The surface that this binder covers is mostly greasy. One helix of the target offers methionine, leucine and isoleucine side chains, with glycines that leave shallow gaps between them. A nearby loop adds a phenylalanine and a proline, and the start of a second helix adds a threonine. Polar and charged groups sit around the rim. The target is the Stage 0 sporulation protein A homolog from Hominifimenecus microfluidus; proteins of this family are response regulators that help control spore formation. The binder is a small protein of 69 residues. Everything below is computed, not measured: the structures are predicted, and each design is ranked by how good its modelled interface with the target looks.

Target sequence: MYSDVDQLKNKKILIVEDDEMLGNGLKSILQIQKYETYLVCSVKEAMEFLSEQKPDLCILDLWLPDGDGFDLCRWIRKKSEMPVLFLTACEEESKTVEGLKCGGDDYVVKPFSTPVLLARIEVLLRRNRISEGTSSYQSNGVVVDMGSRLCCRGDKTLRLPVEEWKMLICLLGAGGKIVSKEQLCRAIWAEGADYVEENTSRVIISRLRKHLEGIGLAGAIETSRGYGYRWILPVEKH
Starting binder sequence: MTPEEIREFMAEIRREYELVRDDPEKQLDLIYYLHDEVEKNPESEEFRQFFIDMLDLYFTVLHEYKKNQ

In the starting model, the binder's helices 2 and 3 do the work. From helix 2, Pro24 and Leu28 lean on the target's Met21, His35 hydrogen-bonds to the target's Ser28, and Val38 covers Ile32. From helix 3, Phe51 rests against Ser28, Ile29 and Ile32, while Phe59 fills the space around Leu22, Gly25, Leu26 and Phe112. Asp56 hydrogen-bonds to Thr114, and Lys66 forms a salt bridge with Asp19. Each design below changes the running best, which at first is this starting binder.

Q: Position 55 is in the middle of helix 3, facing the target's main helix. What does L55M do there?

A: It ranks better, and the change is carried forward. Leu55 touches the target's Gly25; Met55 keeps that contact and also reaches Ile29. Elsewhere, the binder's Tyr65 now rests on the target's Met21. The likely reason is that methionine is longer than leucine and equally at home on a greasy surface.

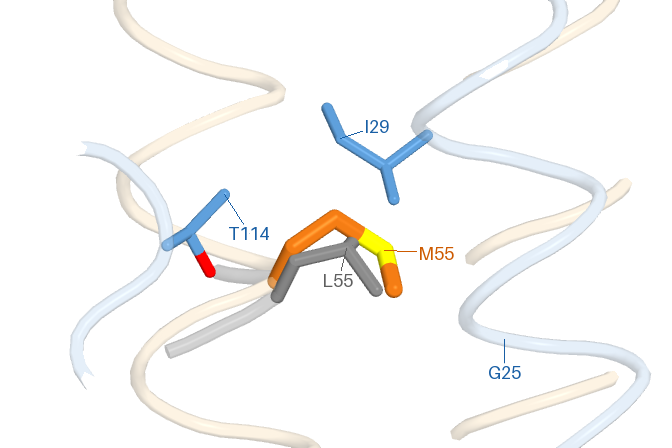
Close-up of L55M with the target's Gly25, Ile29 and Thr114; the old side chain is gray, the new one orange and the target's residues blue. Only one of the repeated predictions is pictured each time, with dashes for its possible hydrogen bonds; some don't hold up in repeat predictions, and the text doesn't count them.

Q: Now two changes together, E25T + F59Q, one on helix 2 and one on helix 3. How does the pair fare?

A: Predicted binding is far weaker, so the running best stays. Before, Glu25 lies against the target's Met21, and Phe59 is buried among Leu22, Gly25, Leu26 and Phe112. Afterwards the model gives no trustworthy placement of the binder, so there are no new contacts to read. Swapping a large aromatic ring for a polar amide in a greasy pocket is a plausible cause, but the two changes are not tested apart.

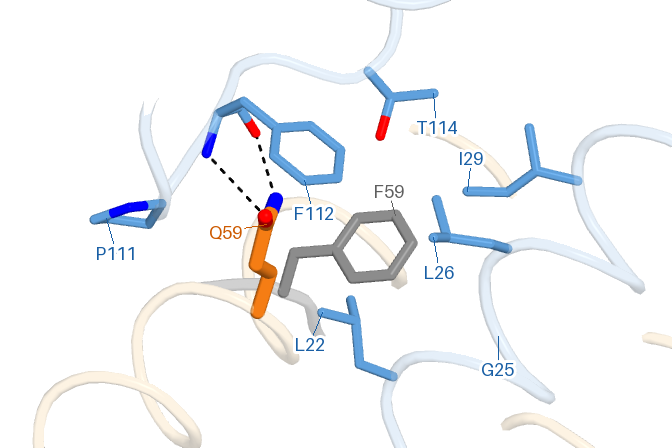
Close-up of F59Q with the target's Leu22, Gly25, Leu26, Ile29, Pro111, Phe112 and Thr114.

Q: Position 28 is on helix 2, near the target's Met21. What follows from L28F?

A: The design ranks worse and is dropped. Leu28 has only a light touch on the target's Met21, Asn24 and Gly25. Phe28 settles against Asn24 instead, and the binder's Tyr65 loses its hold on Met21. The larger ring seems to trade greasy contact for a polar neighbor.

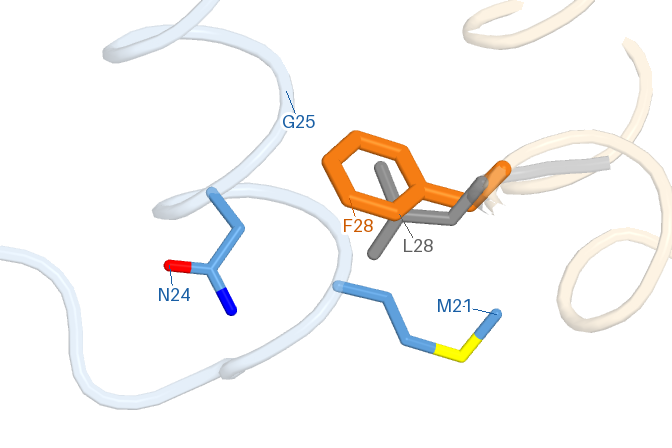
Close-up of L28F with the target's Met21, Asn24 and Gly25.

Q: What happens with E25K + D56S, which reverses a charge on helix 2 and removes one on helix 3?

A: The ranking hardly moves, and the running best is kept. Lys25 makes only slight contact with the target's Met21, where Glu25 lay against it. Ser56 still hydrogen-bonds to Thr114, both to its side chain and to its backbone, and the binder's own backbone at 56 adds another hydrogen bond. Serine is small and polar, which probably lets it stand in for aspartate here, though the pair shows only the combined effect.

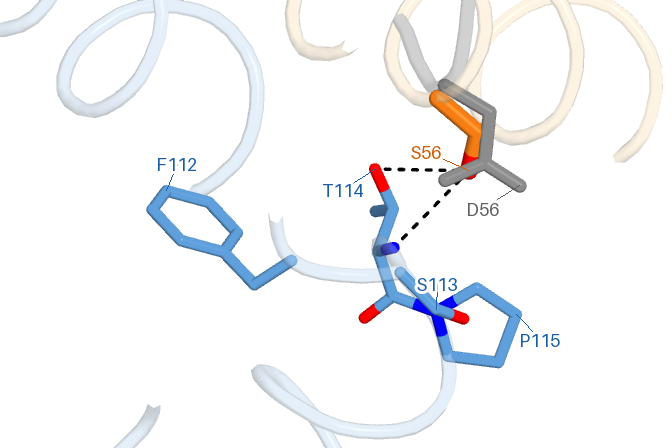
Close-up of D56S with the target's Phe112, Ser113, Thr114 and Pro115.

Q: Near the end of helix 3, K66E turns a positive side chain into a negative one. Does the interface notice?

A: Barely: predicted binding is about the same, and the change is not kept. Lys66 pairs with the target's Asp19 in a salt bridge, whereas Glu66 puts a like charge close to it. Tyr65 also loses its contact with Met21. These contacts would suggest a loss, and they do not explain why none appears.

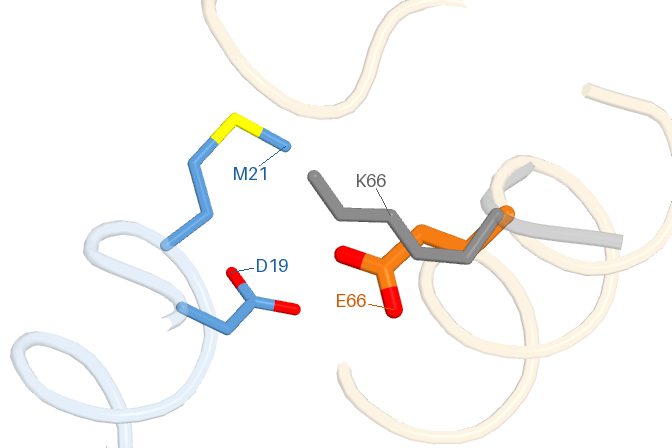
Close-up of K66E with the target's Asp19 and Met21.

Q: Position 56 comes up again, this time alone, as D56H. What is the result?

A: This change is expected to reduce affinity, and Asp56 remains. Asp56 hydrogen-bonds to the side chain and backbone of the target's Thr114. His56 makes neither bond and lies against Ser113 instead. The lost hydrogen bonds are the likely reason, which agrees with Ser56, a residue that keeps them and holds its rank.

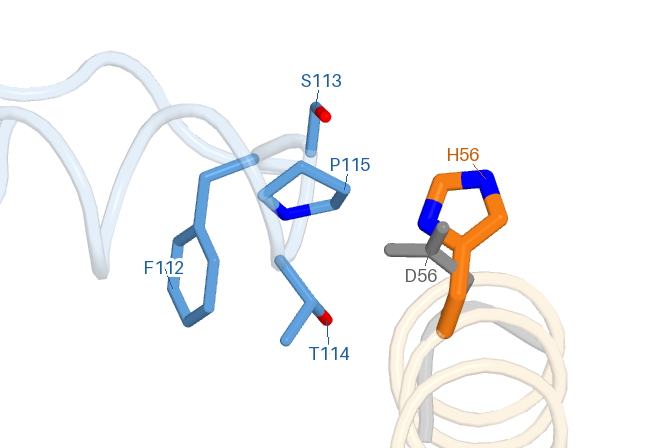
Close-up of D56H with the target's Phe112, Ser113, Thr114 and Pro115.

Q: Tyr58 is on helix 3, beside the target's Met21. What does Y58V do?

A: It ranks far worse, so Tyr58 stays. Tyr58 rests on Met21 and hydrogen-bonds to its backbone. Val58 has no lasting contact with the target at all. Valine is greasy but small, and it probably cannot replace the reach of the aromatic ring.

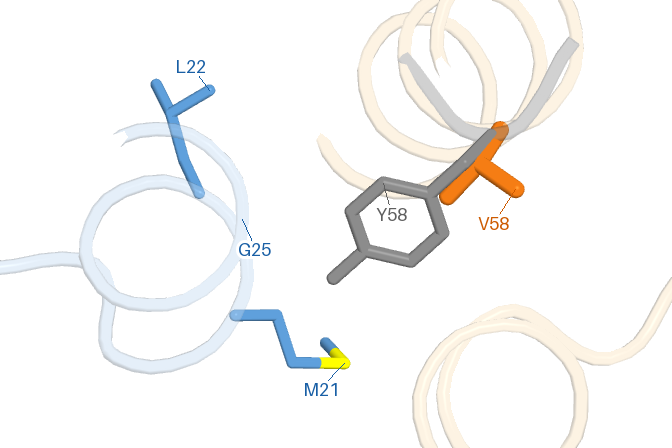
Close-up of Y58V with the target's Met21, Leu22 and Gly25.

Q: Two neighbors on helix 3 change at once in Y58F + F59W. Where does this design land?

A: It ranks better, and both changes join the running best. Phe58 gives up the hydrogen bond to the backbone of the target's Met21 but still packs against that residue. Trp59 keeps all that Phe59 touched, namely Leu22, Gly25, Leu26 and Phe112, then adds Ile29 and a hydrogen bond to Thr114. The larger aromatic surface at 59 may well account for the gain, but no design here separates the two changes.

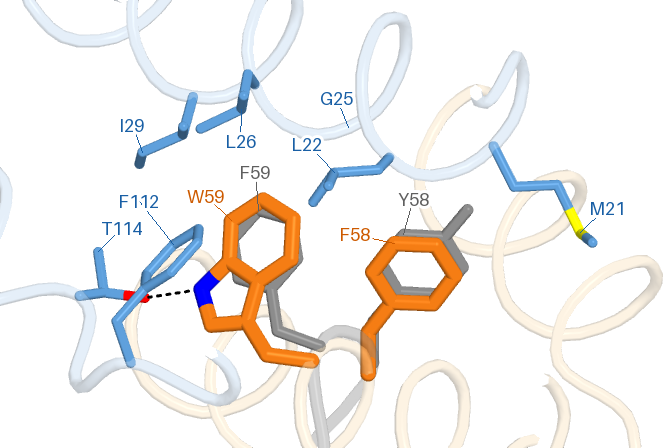
Close-up of F59W and Y58F with the target's Met21, Leu22, Gly25, Leu26, Ile29, Phe112 and Thr114.

Q: L28F returns in this new setting, joined by Y65F on helix 3. What does L28F + Y65F give?

A: Predicted binding is weaker, and neither change is kept. Leu28 and Tyr65 both lie on the target's Met21 beforehand. Phe28 shifts to Asn24, as it does in the earlier design, and Phe65 finds no stable partner. Met21 therefore loses two neighbors. L28F alone also ranks worse in the earlier setting, but the share due to Y65F is unknown.

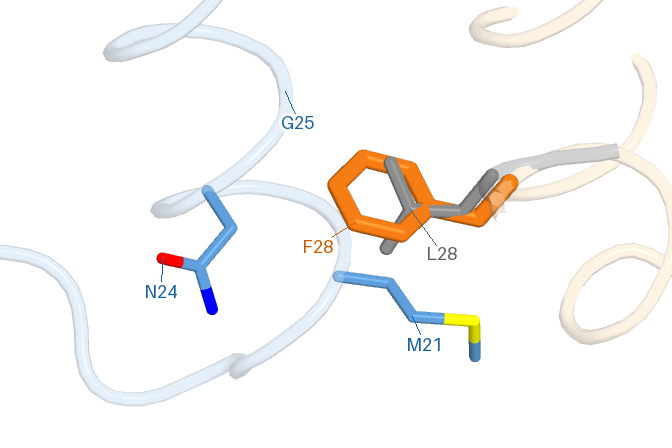
Close-up of L28F in the newer running best, with the target's Met21, Asn24 and Gly25.

Q: What if position 28 carries a charge, as in L28R?

A: The design ranks far worse and is set aside. Leu28 sits on the target's Met21, while Arg28 only grazes it. Tyr65 lets go of Met21 too, and a new contact between the binder's Tyr32 and the target's Asn24 does not make up for it. A charged side chain is probably a poor match for greasy Met21.

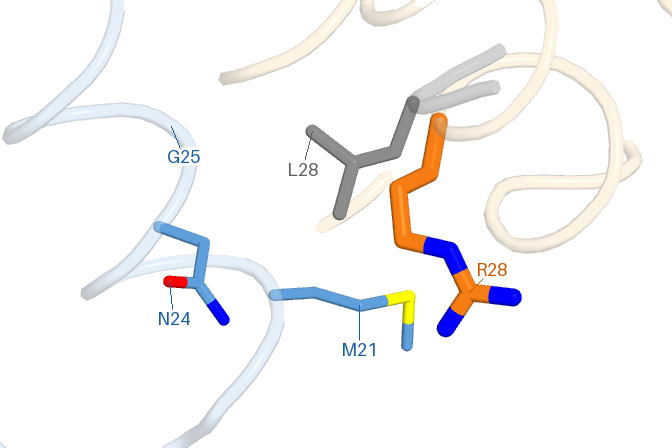
Close-up of L28R with the target's Met21, Asn24 and Gly25.

Q: L28V + M55Q shortens one greasy side chain and replaces another with a polar one. How does it rank?

A: Far worse, so Leu28 and Met55 both remain. In the running best, Leu28 covers the target's Met21, and Met55 covers Gly25 and Ile29. With both changed, the prediction does not settle on a dependable pose, and the new contacts cannot be judged. Less greasy surface is a reasonable suspect, but the blame cannot be divided.

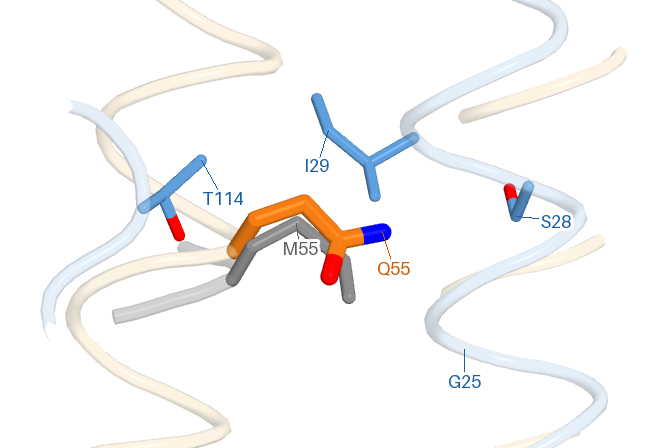
Close-up of M55Q, laid onto the earlier design's pose, with the target's Gly25, Ser28, Ile29 and Thr114.

Q: Tyr65 is one turn beyond the center of the helix 3 contact. What does Y65W change?

A: Next to nothing: it ranks level with the running best, which stays as it is. Tyr65 and Trp65 both pack on the target's Met21, and the binder's Lys66 also comes to rest against Asp19. One aromatic ring appears to do the job of the other.

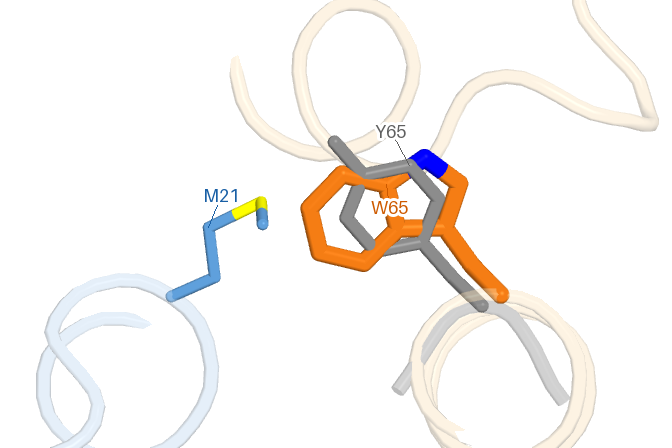
Close-up of Y65W with the target's Met21.

Q: Y32F + K66F places a phenylalanine on each helix. What comes of it?

A: The pair is expected to reduce affinity, and it is not adopted. Phe32 gains a firmer contact with the target's Asn24, which Tyr32 hardly meets. Phe66 still lies against Asp19 but has no charge, so the salt bridge made by Lys66 is gone. Glu39 gains contact with Ile32. Since K66E also loses the salt bridge without falling in rank, that loss alone is not a convincing explanation.

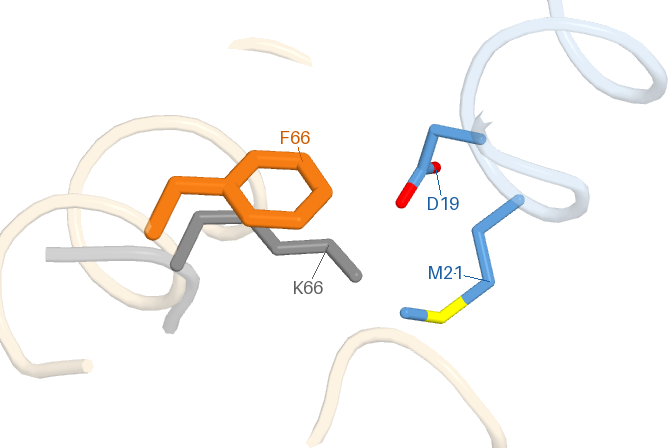
Close-up of K66F with the target's Asp19 and Met21.

Q: E45G + D56P brings in glycine and proline, both on helix 3. What is the outcome?

A: Predicted binding is far weaker, and the running best is unchanged. Glu45 has no steady contact with the target to lose, but Asp56 has its hydrogen bonds to Thr114. The changed binder has no reliably predicted position on the target. Proline and glycine both tend to disturb helices, which may be the reason, though either change could be responsible.

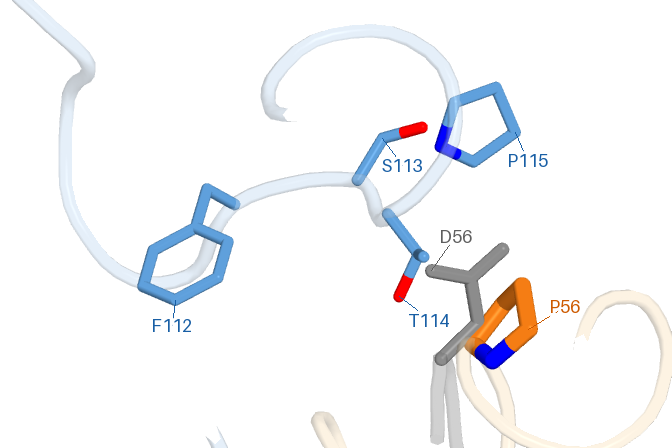
Close-up of D56P with the target's Phe112, Ser113, Thr114 and Pro115.

Q: Position 58 now holds phenylalanine. What does F58M do?

A: It ranks far worse, and Phe58 is retained. Phe58 packs on the target's Met21, but Met58 makes no lasting contact. New touches from Glu39 to Ile32 and from Lys66 to Asp19 do not compensate. Methionine is greasy and fairly long, so the missing piece is probably the aromatic ring, as with Val58.

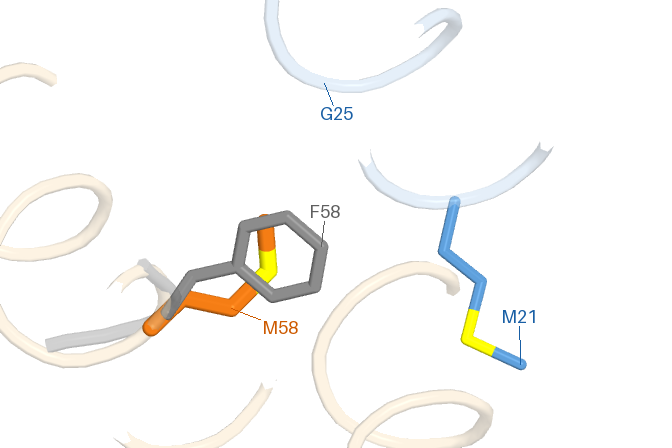
Close-up of F58M with the target's Met21 and Gly25.

The best design overall is therefore the starting binder with L55M + Y58F + F59W, and it ranks far better than the start.

Final binder sequence: MTPEEIREFMAEIRREYELVRDDPEKQLDLIYYLHDEVEKNPESEEFRQFFIDMMDLFWTVLHEYKKNQ

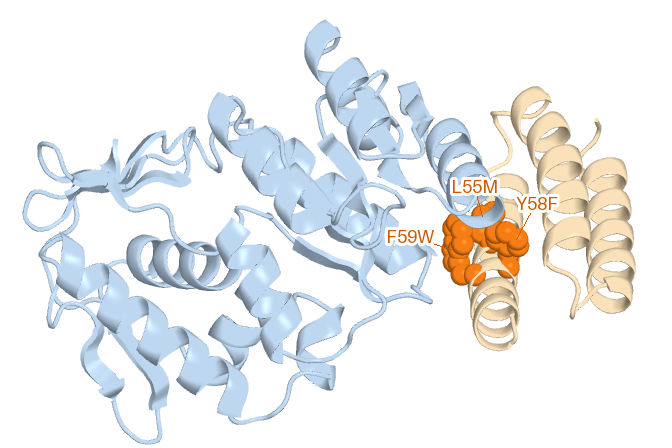
The whole final complex, with the target in pale blue, the binder in pale orange and the side chains that differ from the start as orange spheres.

What does this target want from a binder? The predictions favor a greasy, aromatic face on helix 3. Position 58 needs an aromatic ring against the target's Met21, since valine and methionine both lose that contact. Position 59 suits a large aromatic side chain among Leu22, Gly25, Leu26, Ile29 and Phe112; tryptophan is in the best design, and glutamine appears only in a failed pair. Position 55 favors methionine over leucine, while a polar glutamine there is doubtful, again from a pair.

Position 56 calls for a small polar side chain that can hydrogen-bond to Thr114. Aspartate does this, serine seems to as well, and histidine does not. On helix 2, leucine at 28 is the best choice tried: phenylalanine drifts toward Asn24, and arginine is much worse. At 65, tyrosine and tryptophan serve equally well. The salt bridge from Lys66 to Asp19 looks reasonable but not essential, because glutamate ranks about the same. What to avoid, then, is charge beside Met21 at position 28, loss of the ring at 58, and, more tentatively, helix-disturbing residues in helix 3.